Side-chain swaps in a nanobody against a Salmonella lipoprotein

Target, a Salmonella lipoprotein or possibly one domain of it: MKLRYAITLLLCLFLSACTLPDRFSDVAFQQLTLLQARSTRFLQDAARIPWQKETLLKDDRDIRQIFFQAERVARQRGDKHRLDNLALLKDHYLRLYARVMQHKQPLTYIQAERYQQQNNQVWKLAMQGECLRWGARCAQRDQNGVY

Starting binder, a nanobody (VHH): QVQLVESGGGLVQPGGSLRLSCAASGFTSDFDILAAMGWFRQAPGQGLEAVAAIYFIGDKTYYADSVKGRFTISRDNSKNTLYLQMNSLRAEDTAVYYCAASRGLSVFRPSYITYWGQGTLVTVSS

Backbone model:
Amino acid sequence: MKLRYAITLLLCLFLSACTLPDRFSDVAFQQLTLLQARSTRFLQDAARIPWQKETLLKDDRDIRQIFFQAERVARQRGDKHRLDNLALLKDHYLRLYARVMQHKQPLTYIQAERYQQQNNQVWKLAMQGECLRWGARCAQRDQNGVY
Amino acid sequence: QVQLVESGGGLVQPGGSLRLSCAASGFTSDFDILAAMGWFRQAPGQGLEAVAAIYFIGDKTYYADSVKGRFTISRDNSKNTLYLQMNSLRAEDTAVYYCAASRGLSVFRPSYITYWGQGTLVTVSS
Repeated sequence: MKLRYAITLLLCLFLSACTLPDRFSDVAFQQLTLLQARSTRFLQDAARIPWQKETLLKDDRDIRQIFFQAERVARQRGDKHRLDNLALLKDHYLRLYARVMQHKQPLTYIQAERYQQQNNQVWKLAMQGECLRWGARCAQRDQNGVY
Repeated sequence: QVQLVESGGGLVQPGGSLRLSCAASGFTSDFDILAAMGWFRQAPGQGLEAVAAIYFIGDKTYYADSVKGRFTISRDNSKNTLYLQMNSLRAEDTAVYYCAASRGLSVFRPSYITYWGQGTLVTVSS
């Protein structure tokens, strides 16, 4: 192969690698990890005796702010897939918030266990959703139990 | 290891109805937990079209504009079975229908599908 064609082939390979959008972002994963941690804390606070109204309202403000920033970052990057996934996650959180606040009293043990299990599953699926954009490396992480 | 098996395809007259089923089986680990299931179709000479999907988070549904109001997606959680009720069928609904499932929460597109069924033919003809 002539040198000119080899350089052209190398440039095409580099351009292909450089033009792929960053589908797995450390910022995106950090924001999902933070949302998981804060929603877990929200449910822990919801089960505390006595009823923790002001603490729950603070937890909610923090969670909504994280969603707002995550949506803003996704918009700035033009990441429509991530915006759609964030919308599903926000709907889950808002439904959870409504059920917690409707009772105006601490969650029972059974409610807390069920809500925590459902919430943990949602965030596991969210991490897998971001990982699908990364392919085999994320499958290796999943098998090694990095969640 | 997860398998999707479609059934319920066939020949039907325009204006008729069919119900497709998709049974998901073969779960062997926590990593086989599904996030979404849905249906794609491929008409002769066409690409894959997402028809309908259900996300297991909140049971949110999606329908292609071409099928809204005519098709209904549903599931039986106890059996990991997905249904597509197809009413008011038209000739343009003729296609091979594929059941599809995803392990990760993602937009329902072919590139993000983890498991595919083999397909079931639906023919809408006089």

The site lies on the target's helices, from His81 to Arg95 and from Gln118 to around Leu132, and mixes hydrophobic, polar and charged side chains. Residues are numbered sequentially along each chain, not by an antibody scheme. Every swap is in the binder's loops, CDR1, CDR2 and CDR3, and each variant is compared with the best design so far. All structures and binding changes here are computed predictions, not measurements.

1. Q: Would you keep the A35L and V107S variant or drop it? A: Drop it; predicted binding suffers. The swaps enlarge the binder's Ala35 in CDR1 and make its Val107 in CDR3 small and polar. Neither the starting design nor this variant can be placed reliably on the target, so contacts cannot explain the result.

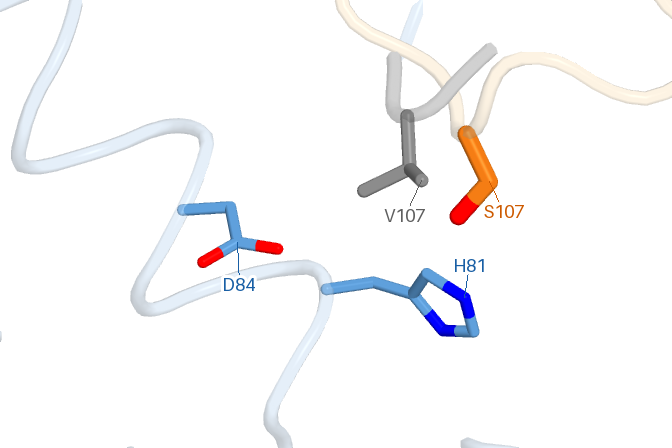
V107S is shown near target His81 and Asp84, with the old side chain gray, the new one orange and target residues blue. Throughout, dashed lines are the polar contacts of just the one model drawn; the text follows the consensus of the predictions, so the two can differ.

2. Q: Do Y55R and L105Y reduce the binder's affinity for the target? A: Yes, predicted affinity decreases. The binder trades a CDR2 aromatic ring for a positive charge, and a CDR3 leucine for a bulkier ring. Its position on the target remains uncertain, and neither swap can be singled out.

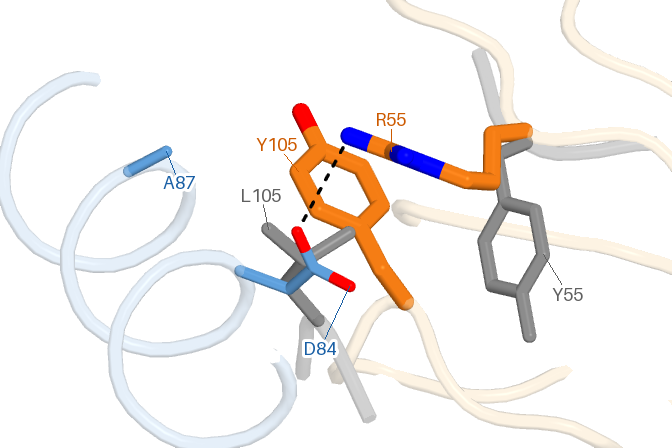
L105Y and Y55R are shown with target Asp84 and Ala87, the old binder laid onto the new pose.

3. Q: Will L105R and V107A let the binder engage the target more strongly? A: No, it is predicted to engage less strongly. Both swaps make CDR3 less hydrophobic, which may matter, but there is no dependable binding geometry to check this against. The starting design remains the best so far.

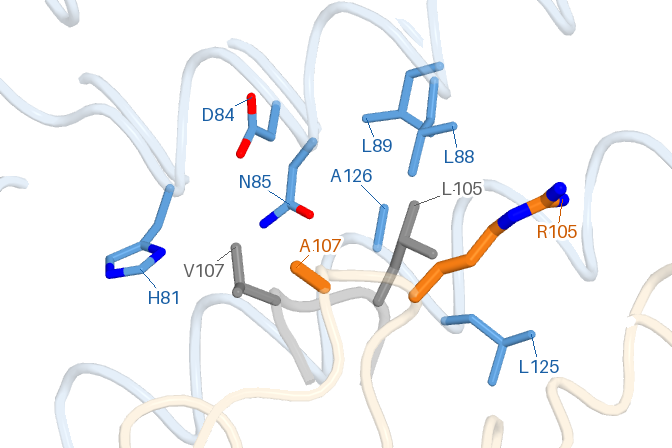
L105R and V107A are shown among target residues including Asp84, Asn85, Leu88 and Leu125.

4. Q: Would you keep the I33N and G58L variant or drop it? A: Keep it; predicted binding improves greatly. The binder now takes a well-defined position. Its Leu58 in CDR2 rests against target His92 and Val122 and makes a backbone hydrogen bond to Arg95, while its Asn33 in CDR1 has no consistent partner. Leucine plausibly covers a surface that glycine, lacking a side chain, cannot, although neither swap is tested alone. Both carry forward.

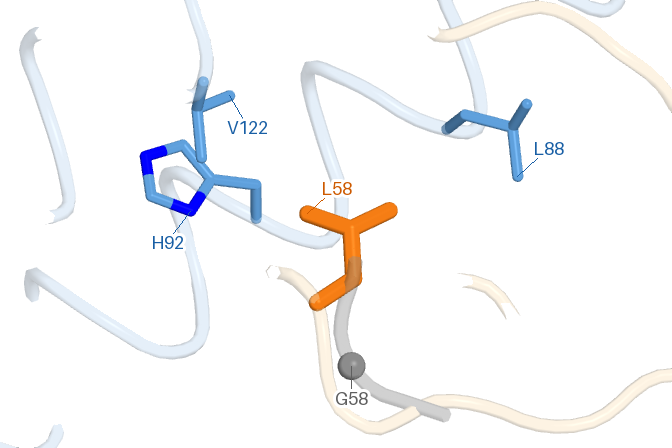
G58L is shown with target Leu88, His92 and Val122.

5. Q: Do K60D and S106L reduce the binder's affinity for the target? A: Yes, computed affinity falls sharply. Beforehand, the binder's Lys60 in CDR2 forms a salt bridge with target Asp91, and its Ser106 in CDR3 grazes target Asn85, Leu88 and Gly129. Afterward, the binder has no reliable placement. Aspartate may repel the target's Asp91, and leucine may crowd the interface; either could contribute.

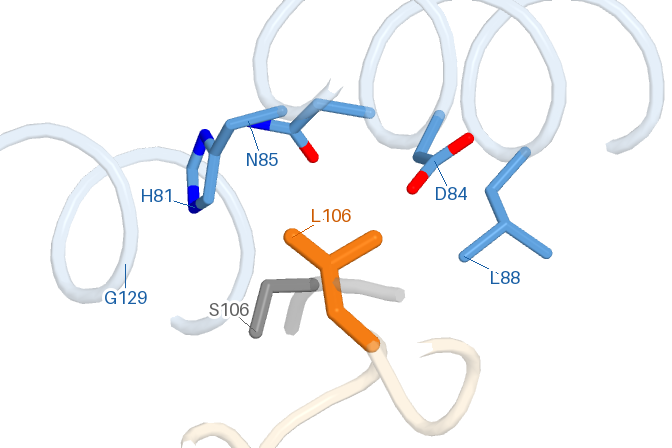
S106L is shown with target His81, Asp84, Asn85, Leu88 and Gly129.

6. Q: Will D32A let the binder engage the target more strongly? A: No, about as strongly, according to the prediction. The binder's Asp32 in CDR1 only brushes target Gln121, and alanine makes no lasting contact, so there seems little to lose. A backbone hydrogen bond from binder Arg103 to target Gln128 also disappears at no evident cost. The swap is not kept.

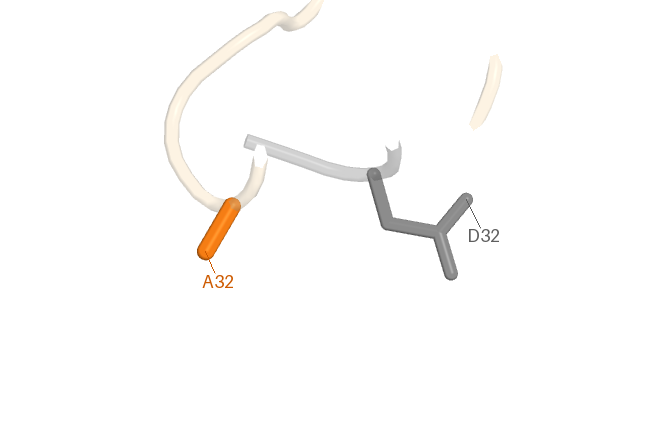
D32A is shown with the old binder laid onto the new pose and no target residue close enough to draw.

7. Q: Would you keep the Y55S variant or drop it? A: Drop it; modelled binding suffers badly. The binder's Tyr55 in CDR2 lies against target Leu88, and with serine the complex is no longer well defined. This lone swap suggests that the broad ring supplies hydrophobic contact that a short polar side chain cannot.

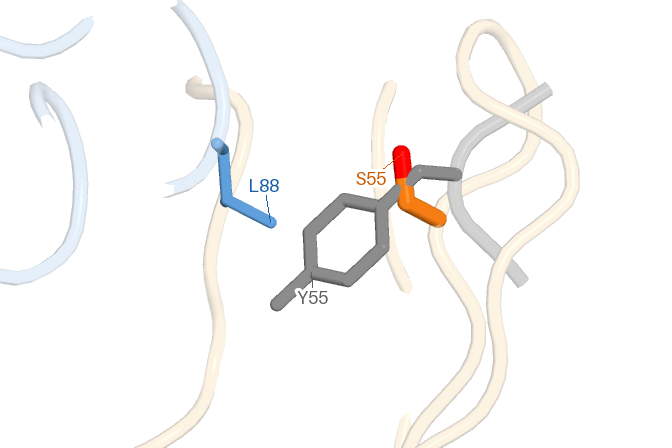
Y55S is shown beside target Leu88.

8. Q: Do D32N and Y112S reduce the binder's affinity for the target? A: No, predicted affinity increases. The binder's Asn32 brushes target Gln121, as the aspartate does. In CDR3, its Tyr112 packs and hydrogen-bonds with target His81 and Arg133, whereas Ser112 merely skims target Leu132. Binder Arg109 also loses a hydrogen bond to target His81. These losses do not explain the gain, and neither swap can take the credit alone. Both carry forward.

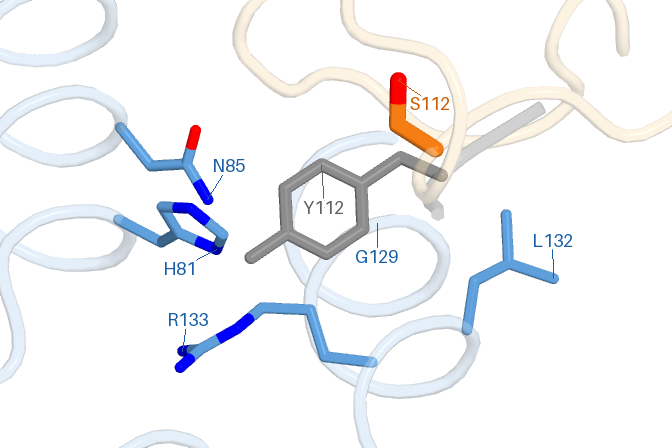
Y112S is shown with target His81, Asn85, Gly129, Leu132 and Arg133.

9. Q: Will S106P let the binder engage the target more strongly? A: No, it is expected to engage far less strongly. The binder's Ser106 lightly touches target Asn85 and Leu88. Proline sits more firmly against Asn85, while binder Ile57 stops packing against target Gln118. These small shifts hardly account for so large a loss. Proline restricts the backbone and removes its amide hydrogen, so it may disturb the shape of CDR3.

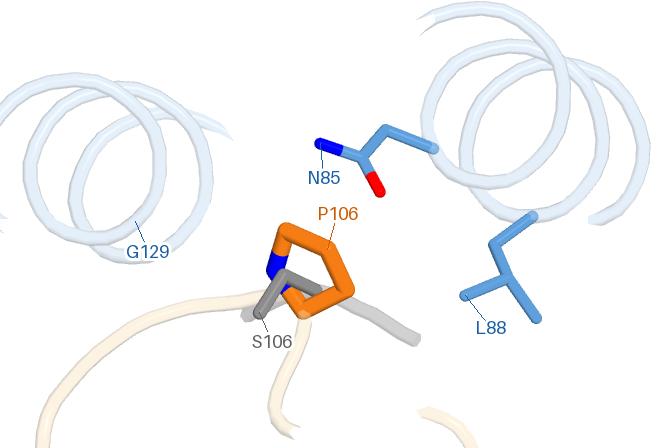
S106P is shown with target Asn85, Leu88 and Gly129.

10. Q: Would you keep the I57L and G104S variant or drop it? A: Drop it; predicted binding suffers greatly. The binder's Ile57 in CDR2 nestles against target Gln118, Gln121, Val122 and Leu125, with a backbone hydrogen bond to Gln118; leucine retains only Gln121 and Val122. In CDR3, Gly104 grazes target Leu125, Gln128, Gly129 and Leu132, and serine only the last two. Binder Arg109 switches its salt bridge from target Asp84 to Asp22, and binder Arg103 loses its backbone bond to target Gln128. Moving the side-chain branch at 57, giving up a flexible glycine, or both may shift how the loops sit.

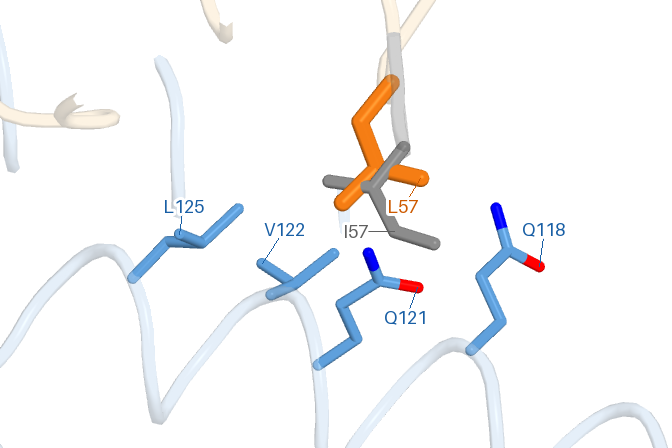
I57L is shown with target Gln118, Gln121, Val122 and Leu125.

11. Q: Do L34I and G104H reduce the binder's affinity for the target? A: Yes, modelled affinity decreases. Binder position 34 in CDR1 has no regular contact either way. The new His104 presses against target Gln128, Gly129 and Leu132, which glycine only grazes. Binder Leu105 gains contact with target Val122, and binder Ser106 a hydrogen bond to target Asn85. However, the binder's Ala35 and Ile57 stop packing against target Leu125, and its Arg103 loses the backbone bond to target Gln128. The new contacts may not repay the loss around Leu125.

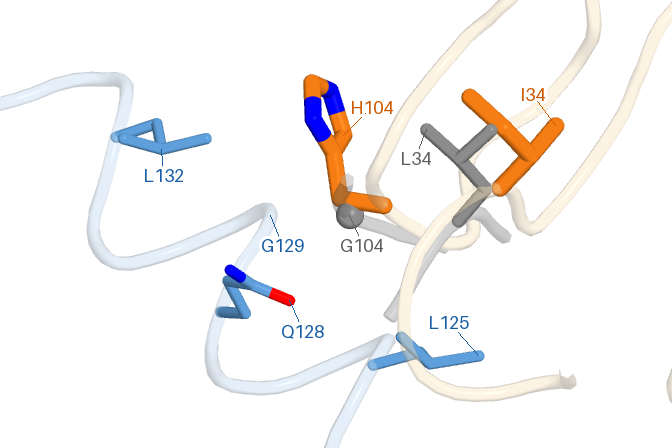
G104H and L34I are shown with target Leu125, Gln128, Gly129 and Leu132.

12. Q: Will Y55N and S106P let the binder engage the target more strongly? A: No, far less strongly in the prediction. The binder's Tyr55 covers target Leu88 and its Ser106 skims target Asn85 and Leu88, but the variant cannot be placed with confidence. This agrees with variants 7 and 9, where removing the ring and introducing the proline are each costly alone.

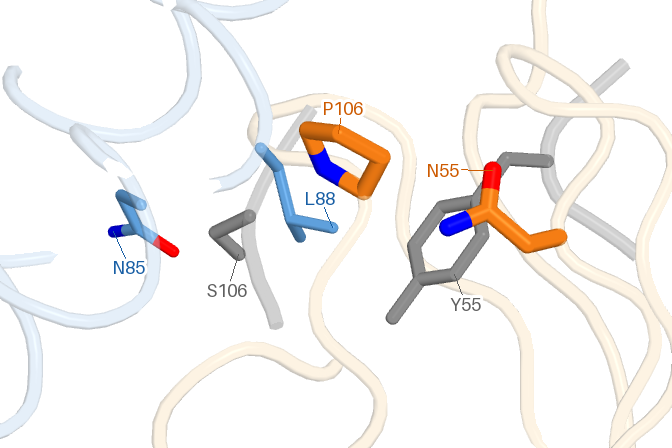
S106P and Y55N are shown with target Asn85 and Leu88.

13. Q: Would you keep the I57V variant or drop it? A: Keep it; computed binding improves. The binder's Val57 no longer packs against target Gln118 but preserves the backbone hydrogen bond to it, along with contacts to Gln121, Val122 and Leu125. Binder Leu105 now reaches target Val122. Valine branches at the first side-chain carbon, like isoleucine and unlike leucine, so it may preserve the fit while leaving more room for CDR3. The swap carries forward.

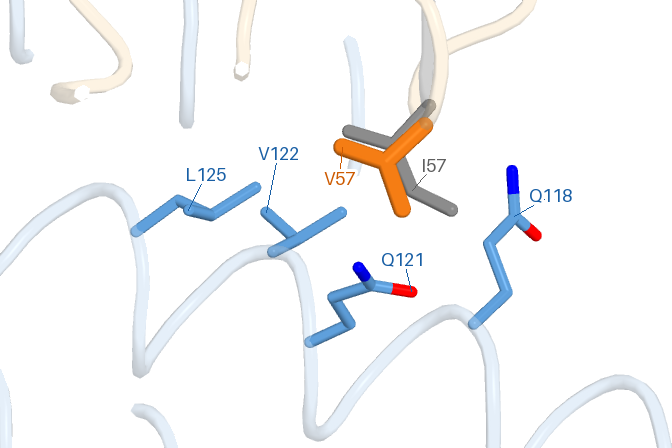
I57V is shown with target Gln118, Gln121, Val122 and Leu125.

14. Q: Does V107I reduce the binder's affinity for the target? A: Yes, predicted affinity drops steeply. The binder's Val107 sits against target Asp84 and makes a backbone hydrogen bond to Asn85, whereas isoleucine holds no stable contact. Binder Leu105 shifts to target Leu89 and Ala126, giving up Val122 and Leu125, including a backbone-to-backbone hydrogen bond with the latter. Binder Arg103 gains packing against target Gln128. One extra carbon seems enough to displace a closely fitted loop.

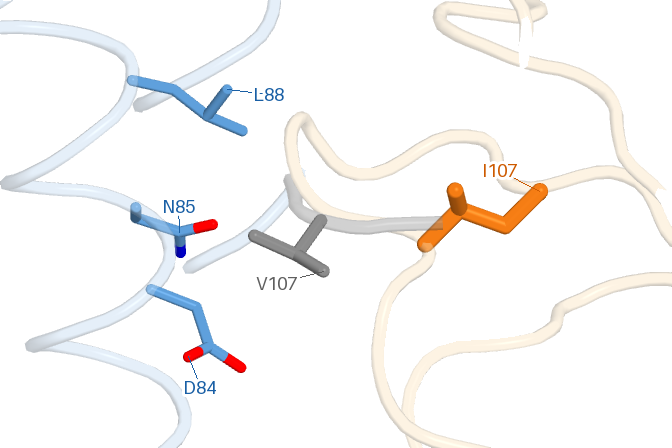
V107I is shown with target Asp84, Asn85 and Leu88.

15. Q: Will V57F and L58V let the binder engage the target more strongly? A: No, it is modelled as engaging less strongly. At binder position 57, phenylalanine keeps target Gln121 and Leu125 but loses Val122 and the backbone bond to Gln118. At 58, valine keeps only target Val122, losing Leu88, His92 and the backbone bond to Arg95. Binder Leu105 also leaves target Val122. New contacts from binder Lys60 to target Leu88 and binder Ser106 to target Asn85 do not compensate. The ring may be too bulky, the valine too short, or both.

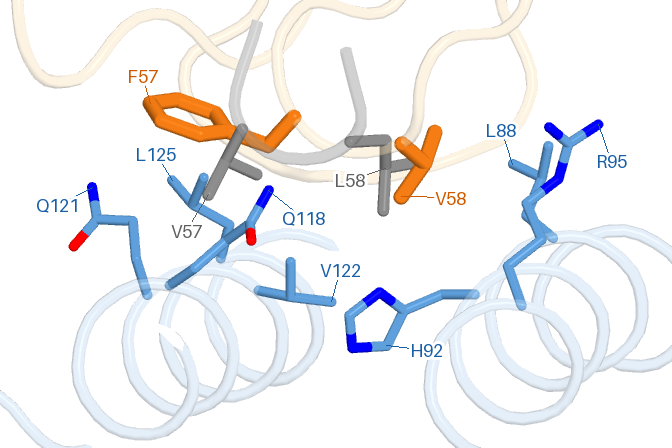
V57F and L58V are shown among target residues including His92, Arg95, Gln118, Val122 and Leu125.

16. Q: Would you keep the D59Y and R109Y variant or drop it? A: Drop it; predicted binding suffers heavily. Binder position 59 in CDR2 exchanges a faint contact with target Arg95 for one with Gln118. In CDR3, both Arg109 and its tyrosine replacement lie against target His81, but the salt bridge to target Asp84 becomes a hydrogen bond. Target Leu88 loses binder Leu105 and gains binder Lys60, while binder Arg103 adds contacts with target Gln128. Losing the charge pair is a plausible cause, though the swaps are not separated.

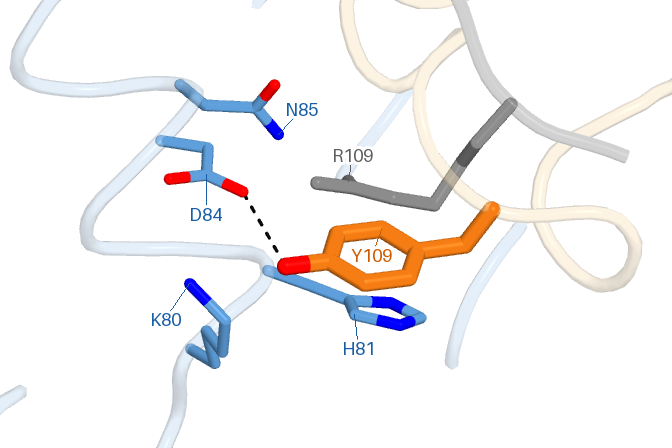
R109Y is shown with target Lys80, His81, Asp84 and Asn85.

The best design overall is variant 13, which carries D32N, I33N, I57V, G58L and Y112S. It is predicted to bind far better than the starting design, through a confidently modelled interface.

Final sequence: QVQLVESGGGLVQPGGSLRLSCAASGFTSDFNNLAAMGWFRQAPGQGLEAVAAIYFVLDKTYYADSVKGRFTISRDNSKNTLYLQMNSLRAEDTAVYYCAASRGLSVFRPSSITYWGQGTLVTVSS

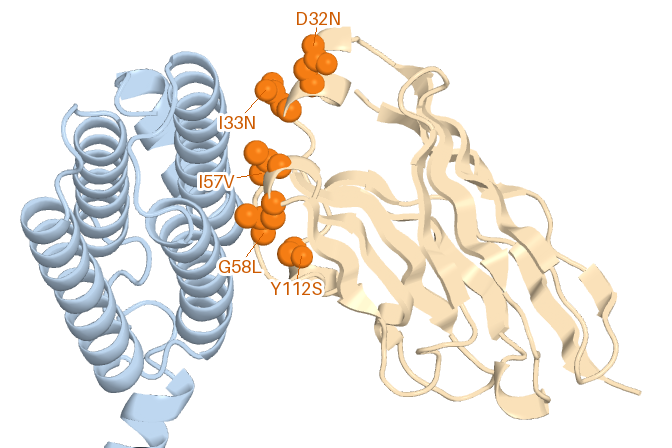
The whole final complex is shown with the target pale blue, the binder pale orange and the side chains that differ from the start as orange spheres.

The predictions favor a binder that covers the target's Leu88, Val122 and Leu125 with closely fitting hydrophobic side chains. In CDR2, that means an aromatic ring at 55, a small branched valine at 57, and a leucine at 58 long enough to reach target His92. The binder's Ala35 and Leu105 complete this cover, and its compact Val107 fits against target Asp84.

Around that core, they favor positive side chains at binder positions 60 and 109, paired with target Asp91 and Asp84 respectively. They also favor loop shapes that preserve the backbone hydrogen bonds from binder positions 57, 58, 105 and 107 to target Gln118, Arg95, Leu125 and Asn85. Small polar residues suffice at binder positions 32, 33 and 112.

The clearest things to avoid in the binder, each predicted to be very costly alone, are serine at 55, proline at 106 and isoleucine at 107. Paired swaps also argue, less directly, against removing the positive charges at 60 and 109, enlarging Gly104, placing leucine or phenylalanine at 57, or shortening Leu58.